Substitutions in a minibinder against ribosomal protein uL6

The starting design was a 67-residue minibinder of three helices, modelled with its second helix lying against large ribosomal subunit protein uL6. All structures and binding outcomes described here were computed, and none was measured.

Target sequence: MSRIGYKVIELPAGVEVSQAGEVVTVKGPKGTLTRNIASDITMTVEGNEVKFTRPSDDYKMKALHGTTRANVNNMVEGVTKGFTKNLQLVGVGYRAQLQGKKLVLSVGYSHPVEFATPENLTVEVPDNTHINISGIGKQAVGDFAAEVRAVRSPEPYKGKGIRYVDEYVRRKEGKTGK

Starting design: SESQLEQLERILARMREAAERVRSGSISRDEARPIYVQALSDFRGSGEISEELLAYARRMLRRYLSQ

In silico complex, binder last:
């Protein structure tokens, strides 16, 4: 048995996993997520344990099997702990604020940049230089955070821009002879 | 759906227009970035958008941001 076969998903208390056709539903304290999974991959729920099997051991099936488990595991984590991405604005005069359901960024352009906050996410601005994005969908949190960061990505010399708080920003110190 | 495709076409036209303004020198690449991102944000907020169309719009955003 490969090591992947040992990786049962153990459901925390209050989490339910079910399947109807190709649609997997994960319900927990923080909400409910649904996702289609590939029909080739079999999901089995027994008590509080979720297992995944593949029909063959070829490269494609191994990849699909691992991805399917990871996606469902992320749904379990999402409906229990949730996911968060924290952004920091670096630069003189760079500010963020919430105006109702609208995220407003002042980051050096002639006009503020405004985002409607997605209904499935919680966006907080605890001070003018930090943005906290949270939700139960890992991809939804990540995608929105990436879109906000894309407005003014960190520049390589002083790191000015919008960055993830825990981001490693590659800094250029200048090349020899520059 | 047809309505989602029409909304997508409008947002892509906004991106293309901004890219043309960069090419002509009317605005800088920096000034175009928020225009591209805003277009995607408006598309996402316009209603129930299929996952496939959203993924396509996001790919187009990445292309424009990399230019």
């Amino acid at each position: 048995m490969s090591r992947i076969g040992y990786k049962v998903i153990e459901l925390p208390a209050g989490v339910e996993v079910s399947q109807a056709g190709e649609v997997v539903t994960v319900k927990g304290p923080k909400g409910t997520l649904t996702r289609n999974i590939a029909s080739d991959i079999t999901m089995t729920v027994e008590g509080n344990e979720v297992k995944f099997t593949r029909p063959s051991d070829d490269y494609k099936m191994k990849a699909l099997h691992g991805t399917t488990r990871a996606n469902v595991n992320n749904m379990v984590e999402g409906v229990t702990k949730g996911f968060t991405k924290n952004l920091q604005l670096v630069g003189v005069g760079y500010r963020a604020q919430l105006q109702g359901k609208k995220l407003v960024l002042s980051v050096g352009y002639s006009h503020p940049v405004e985002f409607a906050t997605p209904e499935n996410l919680t966006v907080e601005v605890p001070d003018n230089t930090h943005i906290n994005i949270s939700g139960i969908g890992k991809q939804a949190v990540g995608d929105f955070a990436a879109e906000v960061r894309a407005v003014r990505s960190p520049e390589p010399y002083k790191g000015k821009g919008i960055r993830y708080v825990d981001e490693y920003v590659r800094r250029k110190e200048g090349k020899t002879g520059k | 759906s047809e309505s989602q495709l029409e909304q997508l076409e409008r947002i892509l036209a906004r991106m293309r227009e901004a890219a043309e303004r960069v090419r002509s020198g009317s605005i800088s690449r920096d000034e175009a970035r928020p225009i591209y991102v805003q277009a995607l944000s408006d598309f996402r907020g316009s209603g129930e958008i299929s996952e496939e169309l959203l993924a396509y719009a996001r790919r187009m955003l990445r292309r424009y941001l990399s230019q």

In the middle of helix 2, binder V37 rested on target F115, E147, A150 and V151. Around it, binder P34 met target Y109 and V113, L40 lay against E147, and S41 against F115. Binder Q38 hydrogen-bonded to the backbone of target E114, and R33 to S153 and the backbone of A150. Salt bridges joined binder D30 to target R152, R44 to E147, and R58, on helix 3, to D143. Throughout, residues numbered above 100 belong to the target and the rest to the binder.

Trial 1 made L40->K. According to the prediction, this variant bound far worse than the running best, at this point the starting design. Leucine had lain against target E147, and although lysine might have paired with that acid, the variant could not be placed reliably. An opposite charge apparently did not make up for losing a bulky hydrophobic side chain.

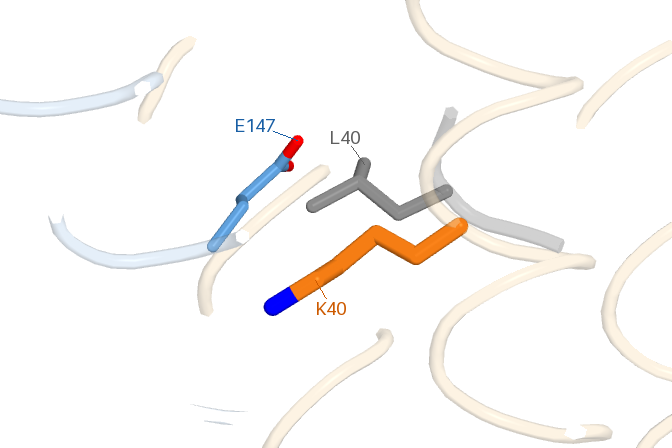
Binder L40->K beside target E147, with the old side chain gray, the new one orange and the target residue blue. These views use one predicted model apiece and draw its polar contacts as dashes; the discussion ignores those that don't recur across predictions.

In trial 2, the binder bearing L40->Y was predicted to stick about as well as the running best. Tyrosine rested on target E147 as leucine had, suggesting that a ring could supply similar packing. Leucine stayed.

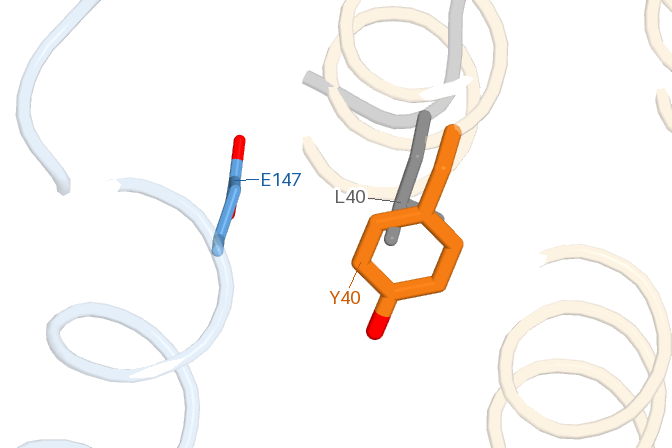
Binder L40->Y beside target E147.

Trial 3 tested L65->A in helix 3, and versus the running best it was computed to be much the weaker binder. L65 had only grazed target A150, which hardly explains why the variant had no dependable binding position. The leucine may have supported the binder's own fold.

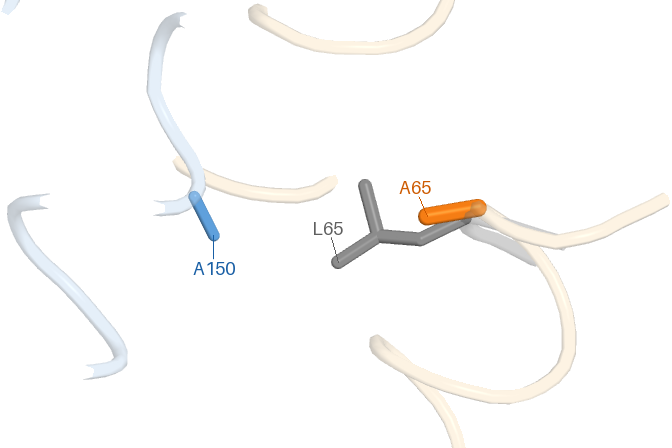
Binder L65->A near target A150.

For trial 4, R58->A, the direction of predicted binding was downward. The arginine had lain against target D143 and formed a salt bridge with it. Alanine has neither the reach nor the charge for this, a plausible reason why the variant's placement became uncertain.

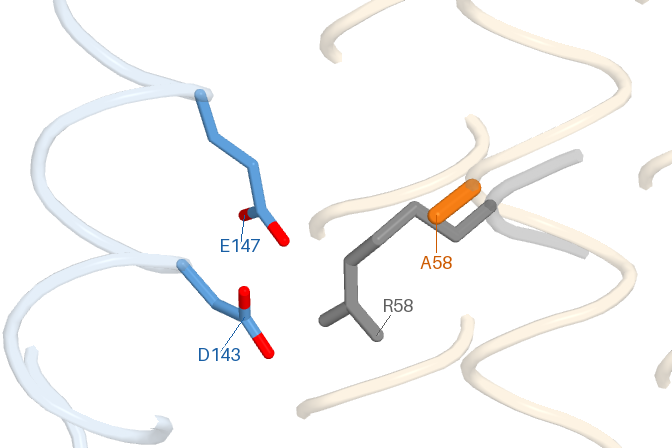
Binder R58->A with target D143 and E147.

Bearing Q38->R in trial 5, the binder was expected to bind far less strongly. Glutamine had hydrogen-bonded to the backbone of E114 in a target strand, whereas arginine gave no trustworthy arrangement. A longer, charged side chain may have fitted that backbone less well than the neutral amide.

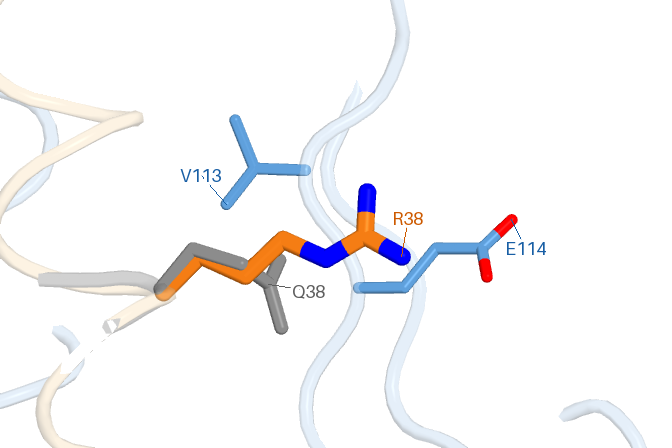
Binder Q38->R, overlaid on the earlier design's pose, with target V113 and E114.

Trial 6 combined E31->D + V37->H, and according to the prediction the variant bound better than the running best. Position 31 stayed peripheral, brushing target S110 instead of Y109. H37 kept valine's packing against A150 and V151, gave up F115 and E147, and added a hydrogen bond to the A150 backbone. Binder R33 lost its own bond to that backbone and instead bonded to and lay against Y109, which D30 now touched too. Histidine can both pack and donate a hydrogen bond, which may have suited this spot, but neither substitution was tested alone. Both were carried forward.

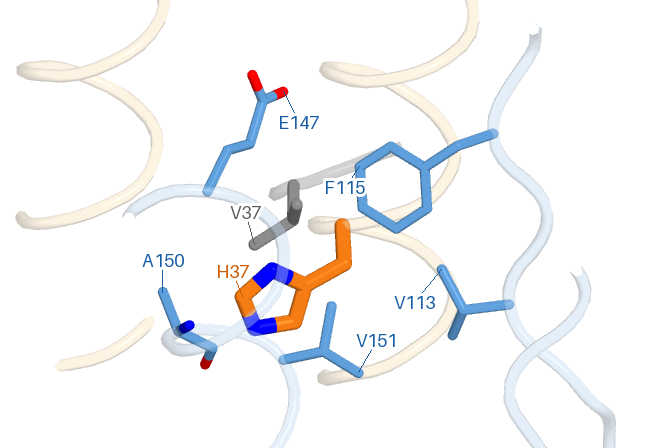
Binder V37->H among target V113, F115, E147, A150 and V151.

In trial 7, the binder bearing D30->E was modelled as sticking better than the running best. Like aspartate, glutamate touched target Y109 and formed a salt bridge with R152, while binder R33 now sat near the like-charged R152. These contacts do not clearly explain the gain, though the extra methylene may have eased the geometry of the bridge. E30 was kept.

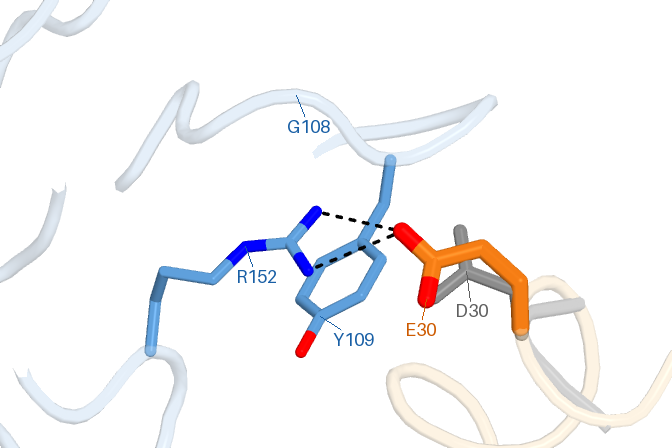
Binder D30->E with target G108, Y109 and R152.

Trial 8 paired L40->A + S41->I, giving a far weaker predicted binder than the running best. L40 had covered target E147, while S41 touched F115 and by now hydrogen-bonded to the E114 backbone. No reliable complex emerged for the variant. Lost packing at 40, crowding at 41, or both could have been responsible.

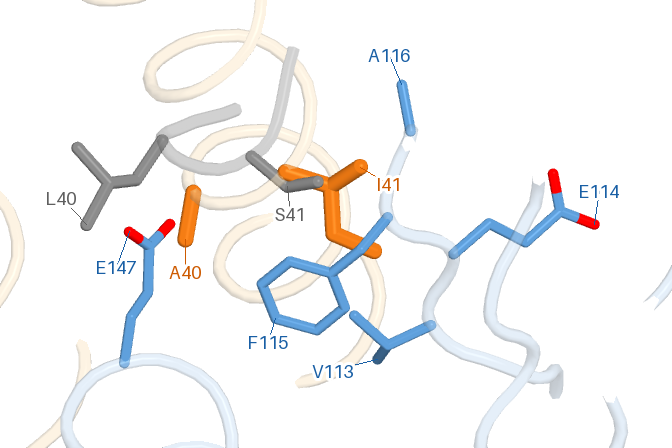
Binder L40->A + S41->I, overlaid on the earlier design's pose, with target E114, F115 and E147.

With L40->F + R44->K in trial 9, predicted binding went sharply downward. Phenylalanine still lay against target E147, and lysine kept the packing and salt bridge there but lacked arginine's contact with F144. Binder R58 even gained a bridge to E147, and the like-charge pairings of R33 with R152 and E51 with D143 disappeared. Since tyrosine had been tolerated at 40, suspicion fell on the loss of arginine's broad, flat guanidinium group, although the two substitutions were not separated.

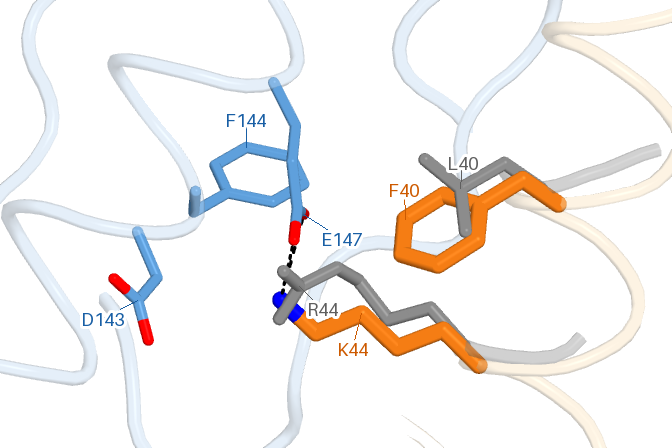
Binder L40->F + R44->K with target D143, F144 and E147.

Bearing S41->A in trial 10, the binder was computed to bind more strongly. Alanine kept the contact with target F115 and gave up serine's hydrogen bond to the E114 backbone. A hydroxyl must shed water to enter an interface, so that bond may have been worth little, while alanine favors helices and suits an aromatic neighbor. A41 joined the running best.

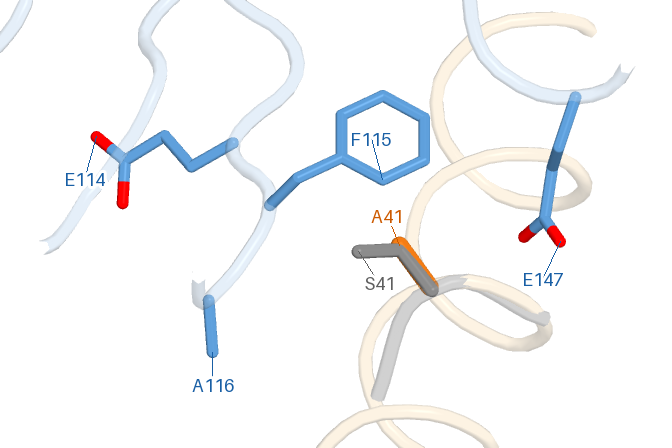
Binder S41->A with target E114, F115, A116 and E147.

Trial 11 made G45->R, and the prediction had it binding far worse than the running best. Glycine had scarcely reached target A116, whereas arginine pressed against it. The added contact did not help, perhaps because this end of helix 2 had little room for a large, charged group.

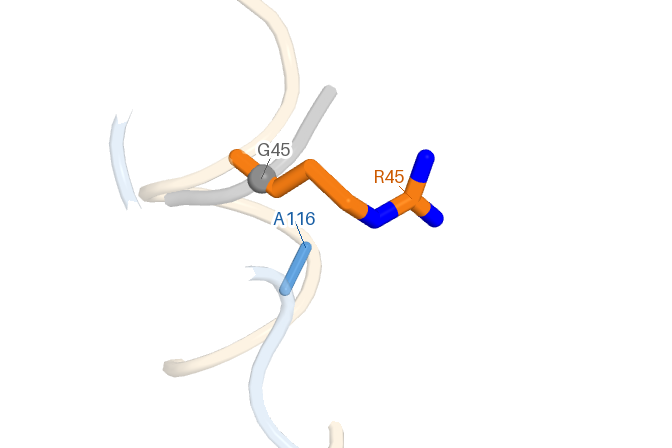
Binder G45->R beside target A116.

In trial 12, the binder carrying E30->K was predicted to stick less well than the running best. The packing against target Y109 disappeared, and the salt bridge with R152 gave way to two neighboring positive charges. Together with trial 7, this suggested that R152 was best met by an acid.

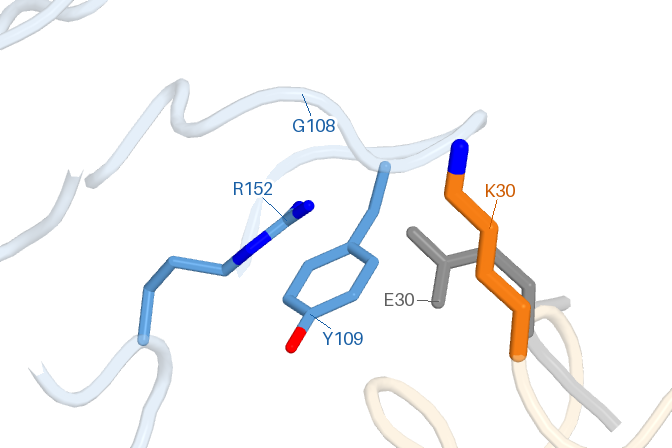
Binder E30->K with target G108, Y109 and R152.

Trial 13 tested A41->I, which was modelled as much the weaker binder versus the running best. Alanine had sat against target F115, but with isoleucine the binder found no convincing placement. Serine had been accommodated and alanine preferred, so the space was probably too tight for a larger, branched side chain. Isoleucine alone might therefore have accounted for trial 8.

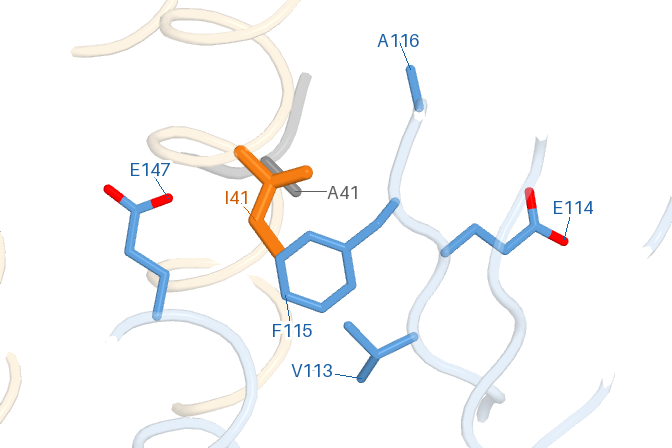
Binder A41->I with target V113, E114, F115, A116 and E147.

For trial 14, Q4->Y, predicted binding moved in neither direction to any clear degree. Neither residue at this helix 1 position made lasting contact with the target, and glutamine was retained.

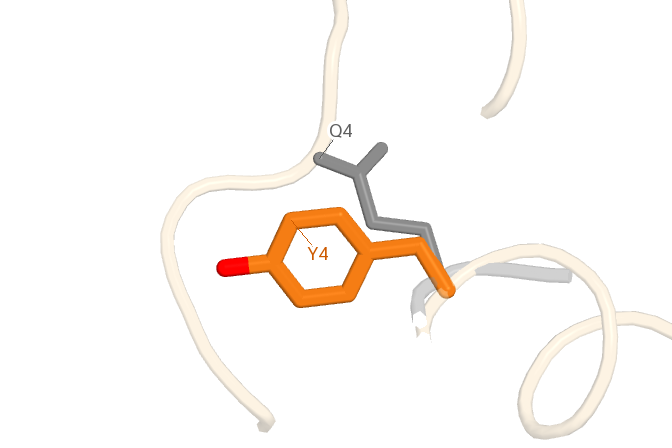
Binder Q4->Y, with no target residue near enough to draw.

Bearing H37->V + L61->V in trial 15, the binder was expected to bind less strongly. V37 touched target V113, A150 and V151 but could not make histidine's hydrogen bond. Binder R33 switched its bond from Y109 back to the A150 backbone, E30 left Y109, and R58 came against D143. This partial reversal of trial 6 was consistent with a useful role for histidine. However, position 61, which had no steady target contact in either form, could have mattered through the fold.

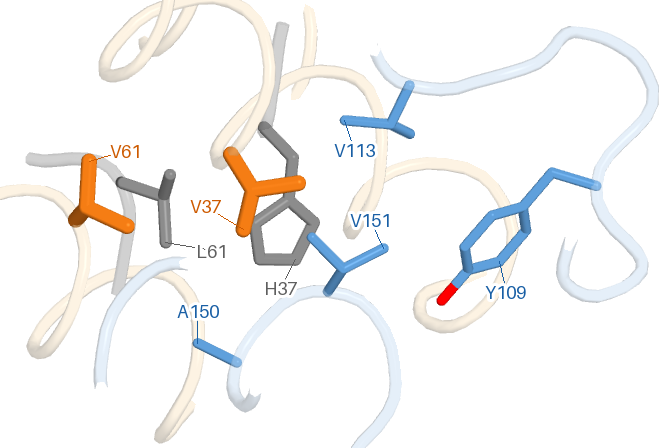
Binder H37->V + L61->V with target Y109, V113, A150 and V151.

Trial 16 combined L40->N + E51->N, and by the prediction the variant bound far worse than the running best. N40 replaced packing against target E147 with a hydrogen bond, and N51 removed a negative charge near D143. Binder H37 lost its packing against A150, met Y109 and V113, and bonded to the V151 backbone. Lost hydrophobic bulk at 40 would fit the earlier trials there, but a contribution from position 51 could not be excluded.

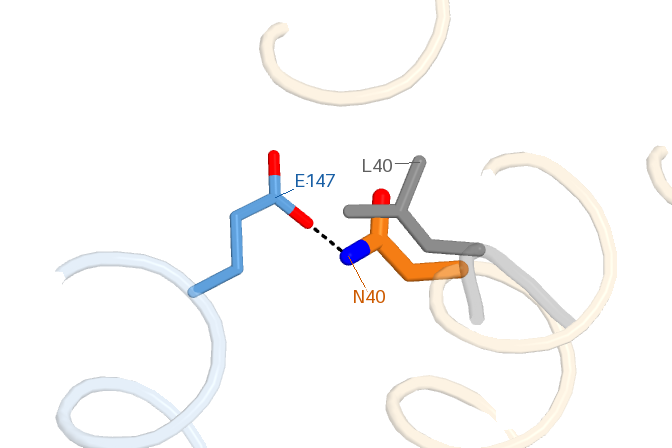
Binder L40->N beside target E147.

In trial 17, the binder bearing L8->M was computed to stick about as well as the running best. One hydrophobic residue replaced another in helix 1, neither steadily touching the target, and leucine stayed.

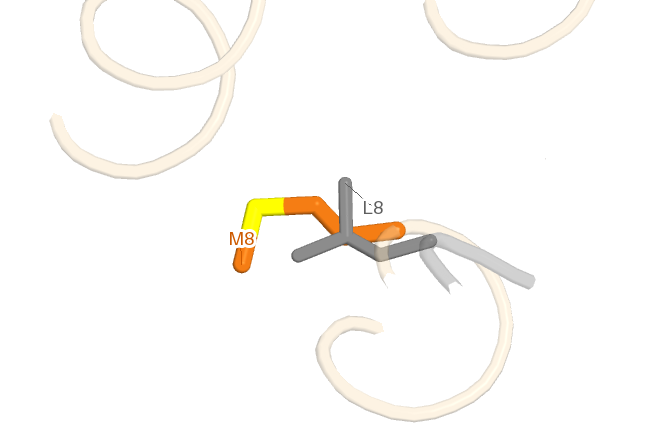
Binder L8->M, with no target residue near enough to draw.

Trial 18 joined Q38->T + G45->R, and versus the running best the variant was predicted to be far weaker. Q38 had lain against target E114 and bonded to its backbone, and G45 had skimmed A116, but the new complex was too uncertain to read. Threonine may have been too short for that bond, yet G45->R had caused a large drop alone, so threonine's effect remained unknown.

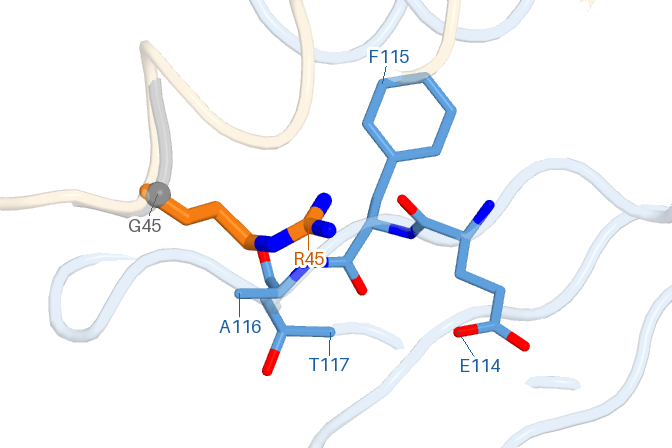
Binder G45->R, overlaid on the earlier design's pose, with target E114, F115, A116 and T117.

The overall best was the design from trial 10, carrying D30->E + E31->D + V37->H + S41->A. It was predicted to bind far better than the start, with a confidently modelled interface.

Final design: SESQLEQLERILARMREAAERVRSGSISREDARPIYHQALADFRGSGEISEELLAYARRMLRRYLSQ

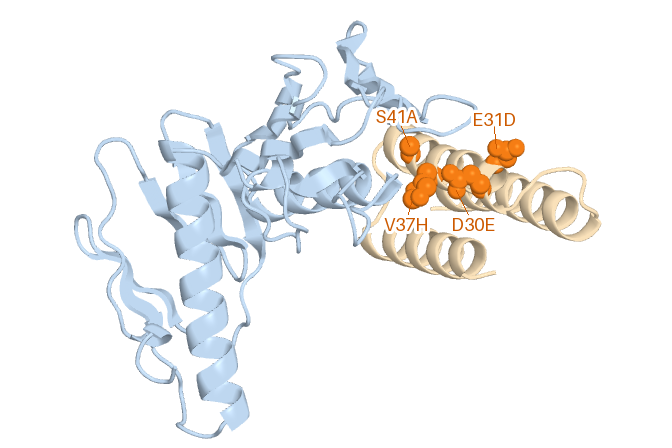
The final complex, with the target pale blue, the binder pale orange and the side chains that differ from the start as orange spheres.

Against this target, the predictions favored an interface carried by binder helix 2. At one end they favored an acid at 30, preferably glutamate, facing target R152, with R33 and P34 against Y109. In the middle they favored histidine at 37 against A150 and V151, though it was never isolated, and glutamine at 38 reaching the E114 backbone. Position 40 did best with leucine or tyrosine over E147, and 41 with a small, nonpolar alanine against F115. Arginine at 44, spanning F144 and E147, appeared worth keeping on the evidence of a paired substitution.

The predictions disfavored lysine at 30 or 40, arginine at 38 or 45, isoleucine at 41, and probably small or polar replacements such as asparagine at 40. They also disfavored trimming R58 or L65 to alanine, although neither was a steady part of the final interface. Overall, they favored side chains sized to the available space, and an added contact or hydrogen bond was no guarantee of improvement.